Mutating a minibinder against bacterial gamma-glutamylcyclotransferase

The target was a bacterial gamma-glutamylcyclotransferase: MMIIKYFAYGSNMDPQRMKERGVNYISRKPAILEGWKLVFNKISSNNPNEGYANIIKDKNSKVEGCLYEVEESEIKKLDKYEGYPNHYTRTEIEVMVEGNKVFATTYKANPEKISDALKPSKEYLNHLLKGYDCFSKEYLEKLKKTETLD

The starting binder was: MSILDKIIEIFKKIAKYLIKKNKKIAKETKDPKEKIRAQIRVAALEYNYRQGERNPDPEIAYEYKLDLISTAIKVLLVYLFKEDEDDGDYYN

Computed backbone of the complex, before any changes:
Amino acid sequence: MMIIKYFAYGSNMDPQRMKERGVNYISRKPAILEGWKLVFNKISSNNPNEGYANIIKDKNSKVEGCLYEVEESEIKKLDKYEGYPNHYTRTEIEVMVEGNKVFATTYKANPEKISDALKPSKEYLNHLLKGYDCFSKEYLEKLKKTETLD
Amino acid sequence: MSILDKIIEIFKKIAKYLIKKNKKIAKETKDPKEKIRAQIRVAALEYNYRQGERNPDPEIAYEYKLDLISTAIKVLLVYLFKEDEDDGDYYN
Repeated sequence: MMIIKYFAYGSNMDPQRMKERGVNYISRKPAILEGWKLVFNKISSNNPNEGYANIIKDKNSKVEGCLYEVEESEIKKLDKYEGYPNHYTRTEIEVMVEGNKVFATTYKANPEKISDALKPSKEYLNHLLKGYDCFSKEYLEKLKKTETLD
Repeated sequence: MSILDKIIEIFKKIAKYLIKKNKKIAKETKDPKEKIRAQIRVAALEYNYRQGERNPDPEIAYEYKLDLISTAIKVLLVYLFKEDEDDGDYYN
């Protein structure tokens, strides 16, 4: 049995989303990814003005999210919803969990699927907001201020 | 100028060509799916091009210049080998 550490910063922070996607997890804890910025720059295939969650390098920023521990077979279920490898790819990053540095897998949007001047839908953003137990009050308040399409 | 820098300059020219081509496709096509595909190609090529030229962090700007190469190659592969694009709507 192999355990994968998976850092979620998008809609999978919502535990109901994970349940709907059929992904079982052993644990779910707050985690911080320093030196990266949350953006909504992954282009929707259905609406070129709509953006989905992604991360970009930014030395002065951090991304707060959830670290899941899952069996290796469970990560392959996520691949389906991420459109791996054509839309998002897996990458390894280092997150801070309870004061310790931990290597984790995350999904990052492919360069040919990103742009600027995009906005999430309110419904999509609400899934990220349901991750509030994984991030600080300050991060939650900043995320609530995200401009949406609707 | 390094060999990699010369390759980057070549792909900047290729990217400009691909942007013009896909803008024309997006304007002229009668297929709604082809229109959106072409719009996405233009958007991604332009974004990576701008970030490579304008990002204030030179290390990050250089990464975007490499991403422009990979983006341009992927756009070319669609045309040269008639590869199907995965049009699914996927979100993290």

All structures and effects on binding described here were computed, not measured.

The first step made Ile36Leu/Tyr90Phe/Asn92Met in the binder. Ile36, on helix 2, grazed target Ser45 and Asn46. In the binder's tail, Tyr90 lay against target Glu82, Gly83 and His87, while Asn92 hydrogen-bonded to target Tyr9 and the Tyr107 backbone. The variant ranked lower than the starting design, which remained the baseline. Leu36 reached target Pro48 and Phe90 kept the tyrosine's contacts, but Met92 gave up both side-chain hydrogen bonds, a plausible source of the loss.

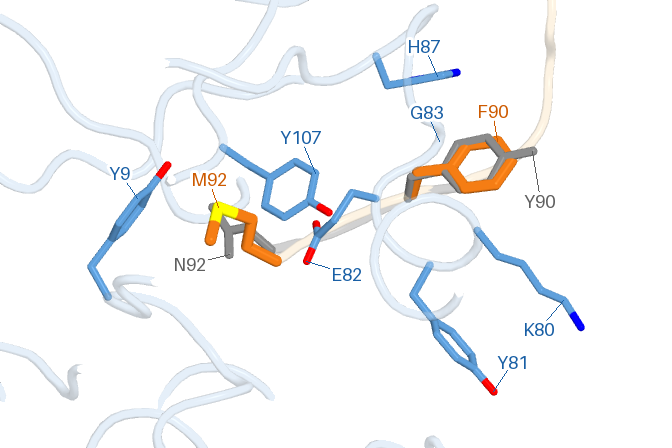
Asn92Met and Tyr90Phe near target Tyr9, Glu82, His87 and Tyr107, with old side chains gray, new ones orange and target residues blue. Dashes in these pictures mark polar contacts in a single prediction; a bond that most other predictions lack is treated as absent in the text.

Ile60Glu/Asp67Glu/Thr71Asn changed helix 3 residues that rested on target Lys57, Pro111 and Glu112, respectively. It was predicted to be neutral and was not kept. Glu60 paired with target Lys59, Asn71 touched target Pro111, and Glu67 found no lasting partner. Binder Glu63 lost its salt bridge to target Lys57, perhaps offset by the new pairing and added helix 2 contacts.

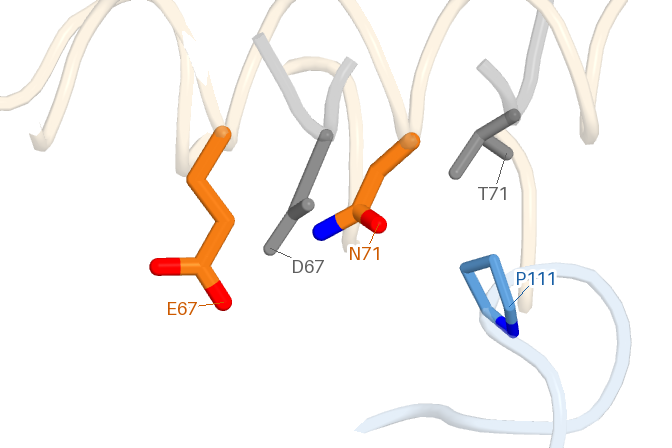
Thr71Asn and Asp67Glu near target Pro111, with the old binder laid onto the new pose.

Next came Ala43Trp/Ile60Gln/Tyr91Trp. Binder Ala43 had scarcely reached the target, Ile60 touched target Lys57, and Tyr91 hydrogen-bonded to target Arg17 while lying against Tyr52 and Tyr124. The set was predicted to weaken binding. Both tryptophans made wider contact and Gln60 bonded to the target's Lys57 backbone, but the Arg17 bond and several neighboring tail hydrogen bonds disappeared. The extra bulk may have shifted the tail.

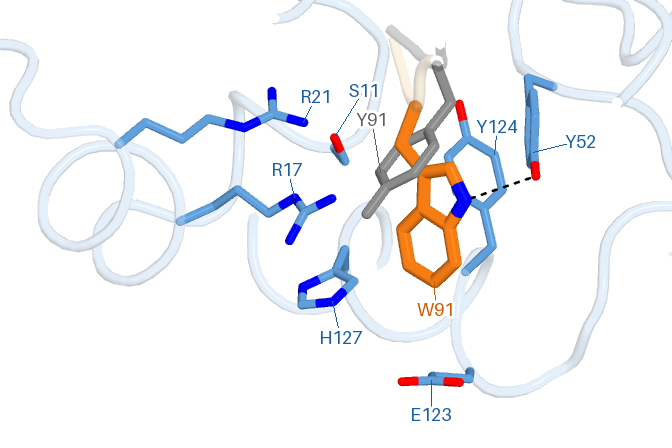
Tyr91Trp among target Arg17, Arg21, Tyr52, Tyr124 and His127.

Tyr47Val/Asp89Glu/Tyr90Asp altered Tyr90 again, along with Tyr47, which covered target Ile114 to Asp116, and Asp89, which hydrogen-bonded to target Ser44, Ser45, Asn46 and Tyr52. It ranked far lower. Val47 kept the same partners, but the tail rearranged: Glu89 moved to target Tyr81 and Gly83, and Asp90 engaged target Lys42 and Ser45. The new contacts probably could not replace the network around the short aspartate at 89.

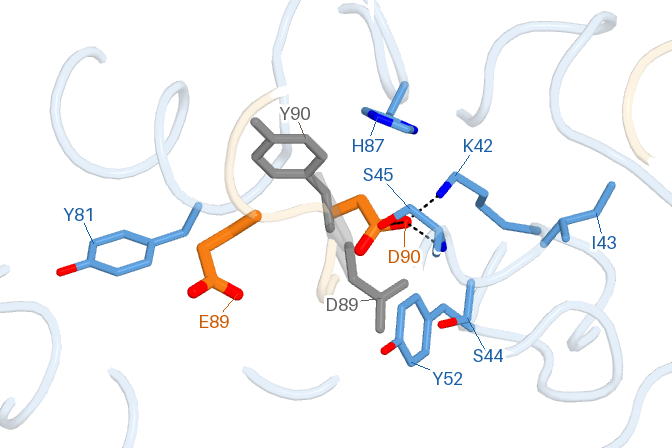
Tyr90Asp and Asp89Glu with target Lys42, Ser45, Tyr52 and Tyr81.

The single mutation Glu63Phe replaced the binder carboxylate paired with target Lys57. It was predicted to be strongly deleterious. Phe63 made no persistent contact, suggesting that this position needed a negative charge to engage the lysine.

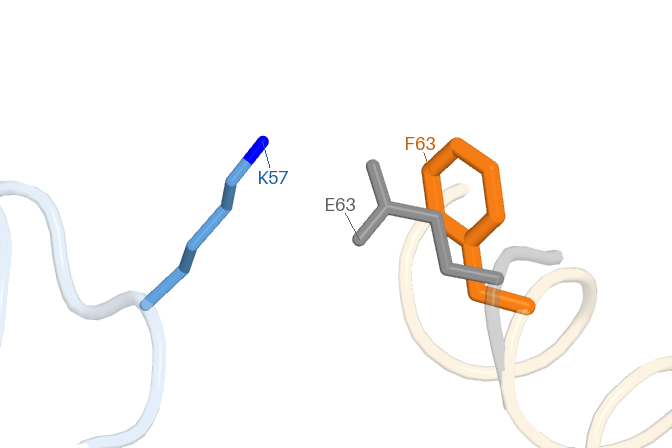
Glu63Phe beside target Lys57.

Asn92Phe exchanged the binder's terminal asparagine, with its bonds to target Tyr9 and Tyr107, for an aromatic ring. This was predicted to impair binding. The ring added contacts with target Gly10 and Ala53, yet of this residue's hydrogen bonds only those to target Ser11 survived. The pocket seemed to value polar bonding above extra filling.

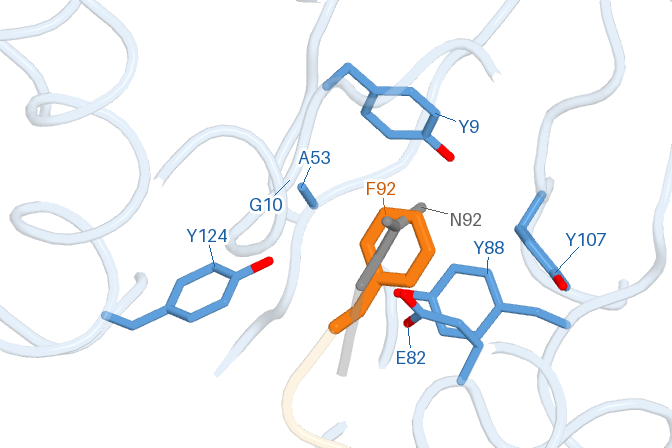
Asn92Phe among target Tyr9, Gly10, Ala53, Glu82 and Tyr107.

Asp89Ser/Tyr90Phe/Asn92Lys changed the tail where it met the target's Ser44 loop, His87 and Tyr9 pocket, respectively. The design ranked far below the baseline. Lys92 formed a salt bridge with target Glu82, but Ser89 only brushed target Asn46, and Phe90 lost its backbone bond to target Lys42. As with Asp89Glu, losing the aspartate's network was a likely contributor.

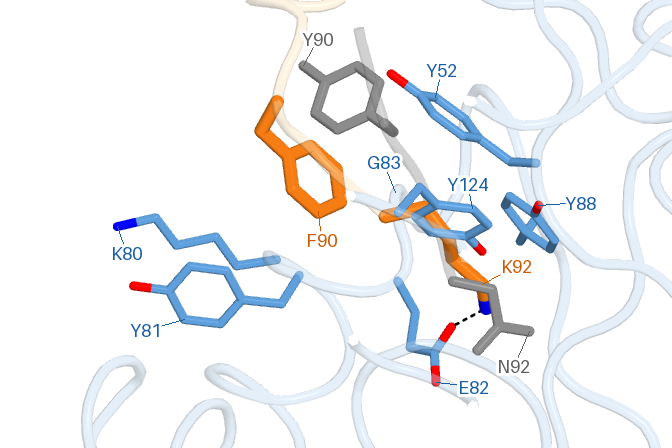
Asn92Lys and Tyr90Phe near target Tyr81, Glu82, Gly83 and Tyr88.

In Ile36Asn/Asn48Tyr/Glu59Gln, only binder Asn48 had held a firm contact, a hydrogen bond to the backbone of target Pro111. The combination was predicted to weaken binding greatly. The binder could no longer be placed reliably, so no new contacts could be read. A tyrosine may have been too large at 48, but that remained a guess.

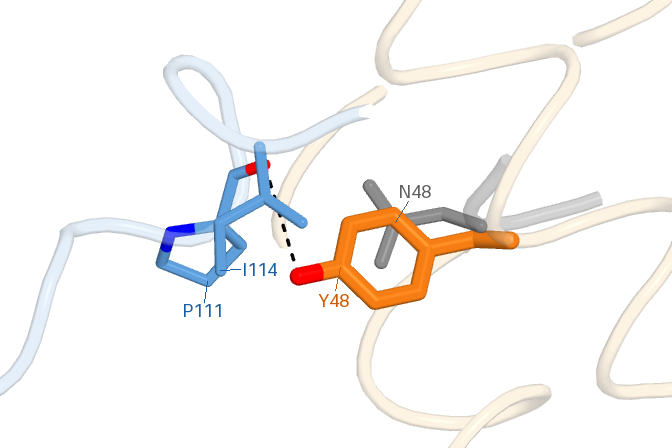
Asn48Tyr near target Pro111 and Ile114.

Ile36Ala/Tyr47Ile/Arg50Lys changed the binder's peripheral Ile36, the ring over target Ile114 to Asp116, and the arginine paired with target Asp116. It ranked much lower. Ile47 retained its partners, whereas Ala36 and Lys50 had no stable ones. Lysine conserved the charge but may have lacked the reach and hydrogen-bonding geometry of arginine.

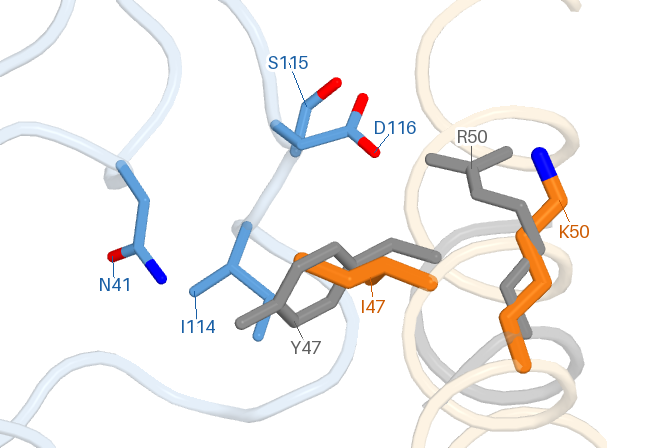
Tyr47Ile and Arg50Lys with target Ile114, Ser115 and Asp116.

Arg50Asp/Glu63Arg/Thr71Val reversed the binder charges facing target Asp116 and Lys57 and removed a hydroxyl beside target Glu112. Binding was predicted to be severely impaired. Val71 sat against target Pro111 and Glu112, but both salt bridges were gone, presumably because each reversed residue now carried the same charge as its former partner.

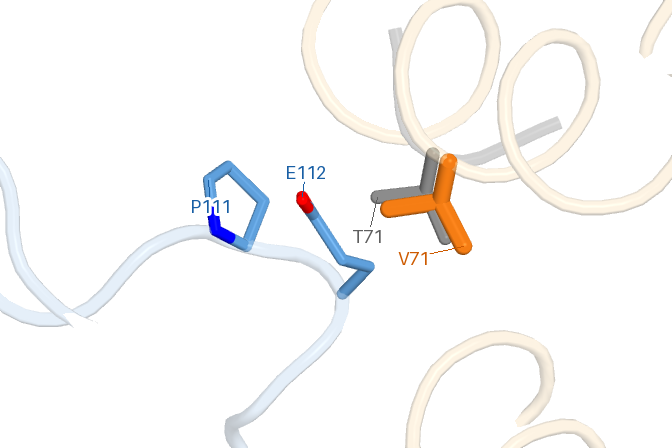
Thr71Val beside target Pro111 and Glu112.

Ile40Trp enlarged a helix 2 residue resting on target Ile43. It ranked level with the baseline and was not carried forward. Trp40 extended onto target Ser44 and Ser45, while binder Tyr47 lost touch with target Ser115. There was apparently room for a ring here, but little to gain from one.

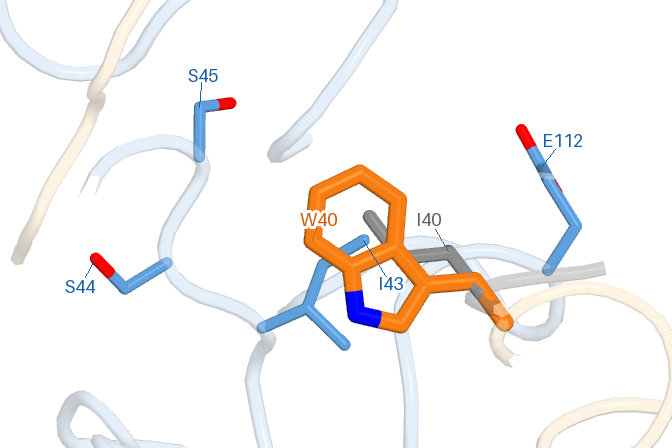
Ile40Trp with target Ile43, Ser44 and Ser45.

Asn92Thr put a small, branched residue in place of the asparagine bonded to target Tyr9 and Tyr107. It was predicted to improve binding and became the baseline. Thr92 hydrogen-bonded to target Glu82 and nestled against Tyr9, Ala53 and Tyr88, although binder Tyr91 lost its backbone bond to target Arg21. Threonine probably suited the pocket by offering a hydroxyl and a methyl group without the bulk of methionine, phenylalanine or lysine.

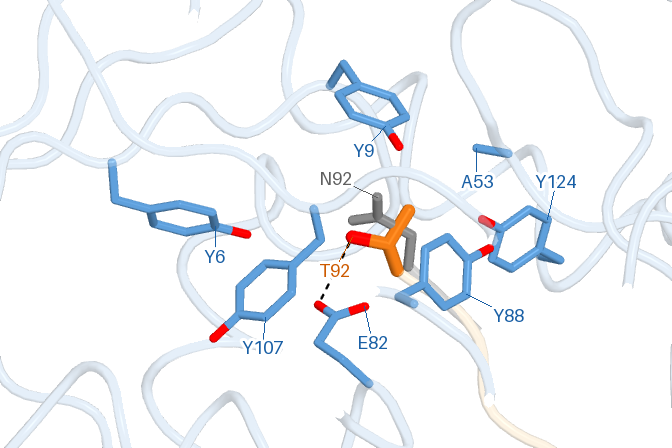
Asn92Thr among target Tyr9, Ala53, Glu82 and Tyr88.

On that background, Lys74Leu replaced the binder lysine paired with target Glu112. The variant ranked lower. Leu74 still touched the glutamate but could not form a salt bridge, which suggested that the charge mattered beyond the packing.

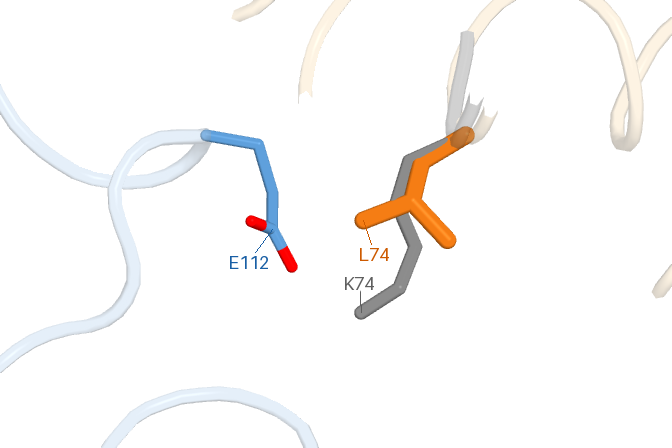
Lys74Leu beside target Glu112.

Leu66Lys/Lys74Arg/Tyr91Asp involved the same lysine, a leucine with no regular target contact, and Tyr91, which now rested only on target Tyr52 and Tyr124. The set was predicted to be highly deleterious. Yet Arg74 kept its salt bridge, and Asp91 paired with target Arg17 and Arg21. Lys66 stayed off the target, and binder Glu63 lost its bridge to target Lys57. That loss may have contributed, but the contacts did not fully explain the drop.

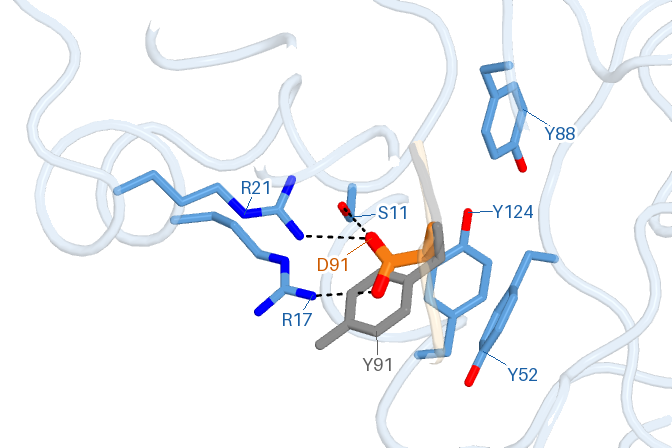
Tyr91Asp among target Ser11, Arg17, Arg21 and Tyr52.

Asp86Lys reversed the charge of a tail residue that leaned on target His87 and bonded to it through its own backbone. It was predicted to weaken binding. Lys86 left the target, and binder Asp89 lost its bond to target Asn46, so Asp86 may have helped position the tail.

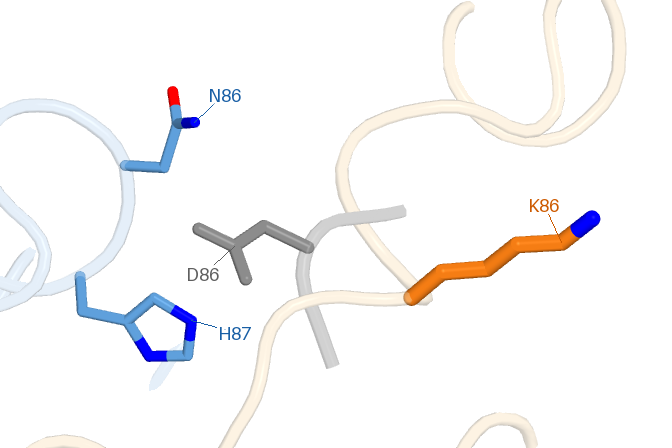
Asp86Lys near target Asn86 and His87.

Ala44Ile/Asp67Glu/Thr92Asn enlarged the binder residues on target Glu112 and Pro111 and reverted the threonine bonded to target Glu82. It ranked far lower. Ile44 added contact with target Ile43, and Glu67 bonded to the backbone of target Glu112 while bringing like charges together. Binder Asn48 and Glu63 lost their polar links to the target. Crowding and repulsion may have compounded the return to the less favored asparagine.

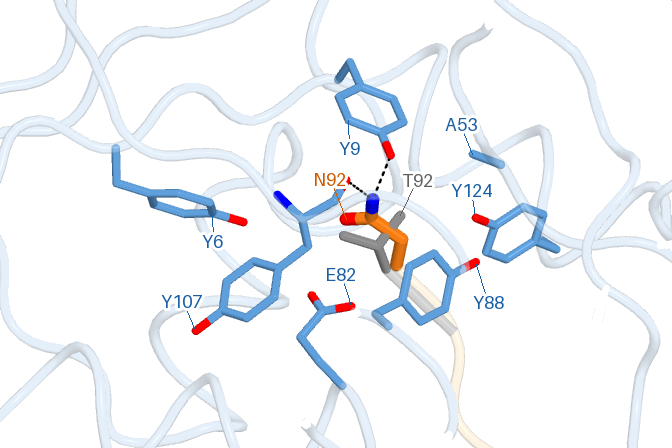
Thr92Asn among target Tyr9, Glu82, Tyr88 and Tyr107.

Ala43Lys/Asn55Asp/Tyr91Asp changed the binder's marginally engaged Ala43, a loop asparagine with no lasting contact, and the tyrosine on target Tyr52 and Tyr124. The set was predicted to strengthen binding, and all three joined Thr92 in the baseline. Lys43 lay against target Pro48 and made a backbone hydrogen bond to target Ser115, while Asp55 remained unengaged. Asp91 kept the tyrosine's packing partners, bonded to target Ser11 and bridged to Arg17 and Arg21. That charge match was an attractive explanation, but it was never tested alone and had also appeared in a much lower-ranking set.

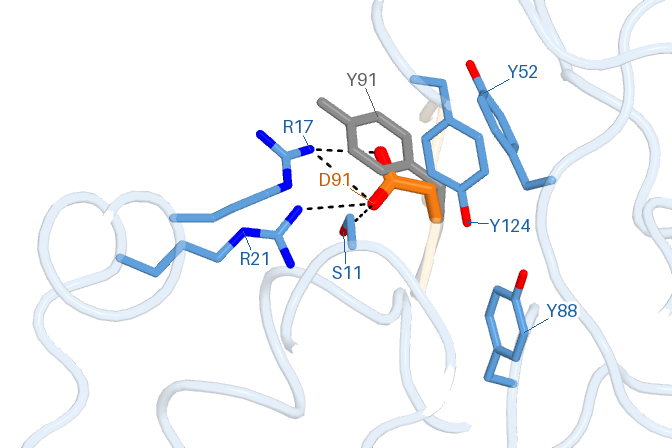
Tyr91Asp with target Ser11, Arg17, Arg21 and Tyr124.

Glu63Lys/Thr71Val/Lys74Glu reversed the binder charges paired with target Lys57 and Glu112 and changed the threonine touching the latter. It was predicted to impair binding sharply and was dropped. Val71 stayed on target Glu112 and Glu74 found target Lys113, but Lys63 had no partner. The new salt bridge apparently could not make up for those lost.

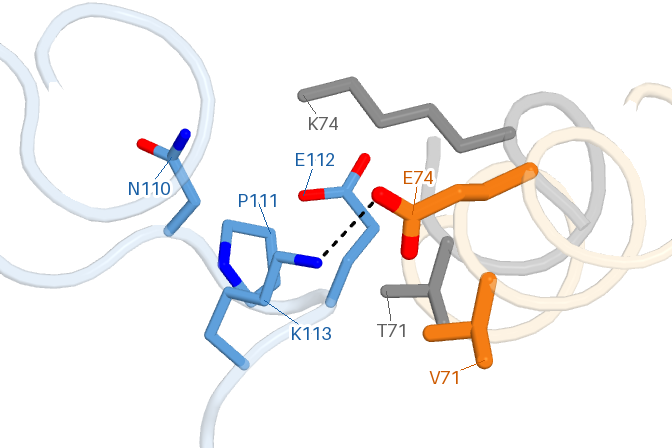
Lys74Glu and Thr71Val near target Pro111, Glu112 and Lys113.

The best design overall carried Ala43Lys/Asn55Asp/Tyr91Asp/Asn92Thr and ranked higher than the start, with a confidently predicted interface: MSILDKIIEIFKKIAKYLIKKNKKIAKETKDPKEKIRAQIRVKALEYNYRQGERDPDPEIAYEYKLDLISTAIKVLLVYLFKEDEDDGDYDT

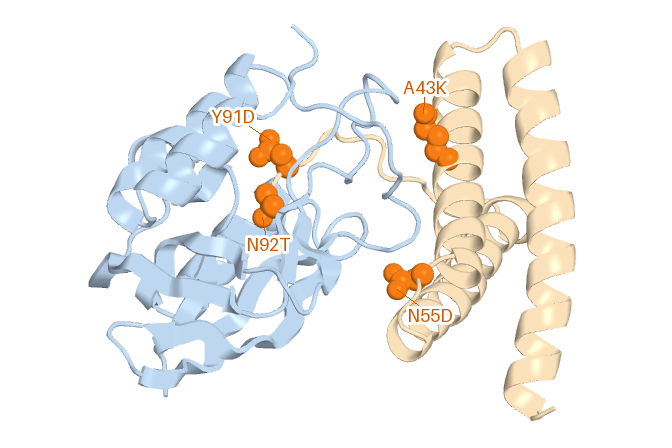
The whole final complex, with the target pale blue, the binder pale orange and side chains that differ from the start as orange spheres.

For this target, the predictions favored a binder with a closely fitted polar tail. The clearest preference was for threonine at binder position 92, small and able to bond to target Glu82. Evidence from combined mutations supported aspartate at 89 for the target's Ser44 loop and, more tentatively, aspartate at 91 for target Arg17 and Arg21. Binder Asp86 and an aromatic residue at 90 held the tail against target His87.

Along the helices, the predictions favored complementary charges: binder Glu63 for target Lys57, Lys74 for target Glu112 and, less directly shown, Arg50 for target Asp116. Binder Tyr47 and Asn48 completed that surface, though neither was tested alone. The changes to avoid were removing or reversing those charges, disturbing Asp89 and putting large side chains at 92. Added bulk at 40, 44 or 91 made more contact but came with no predicted gain in binding.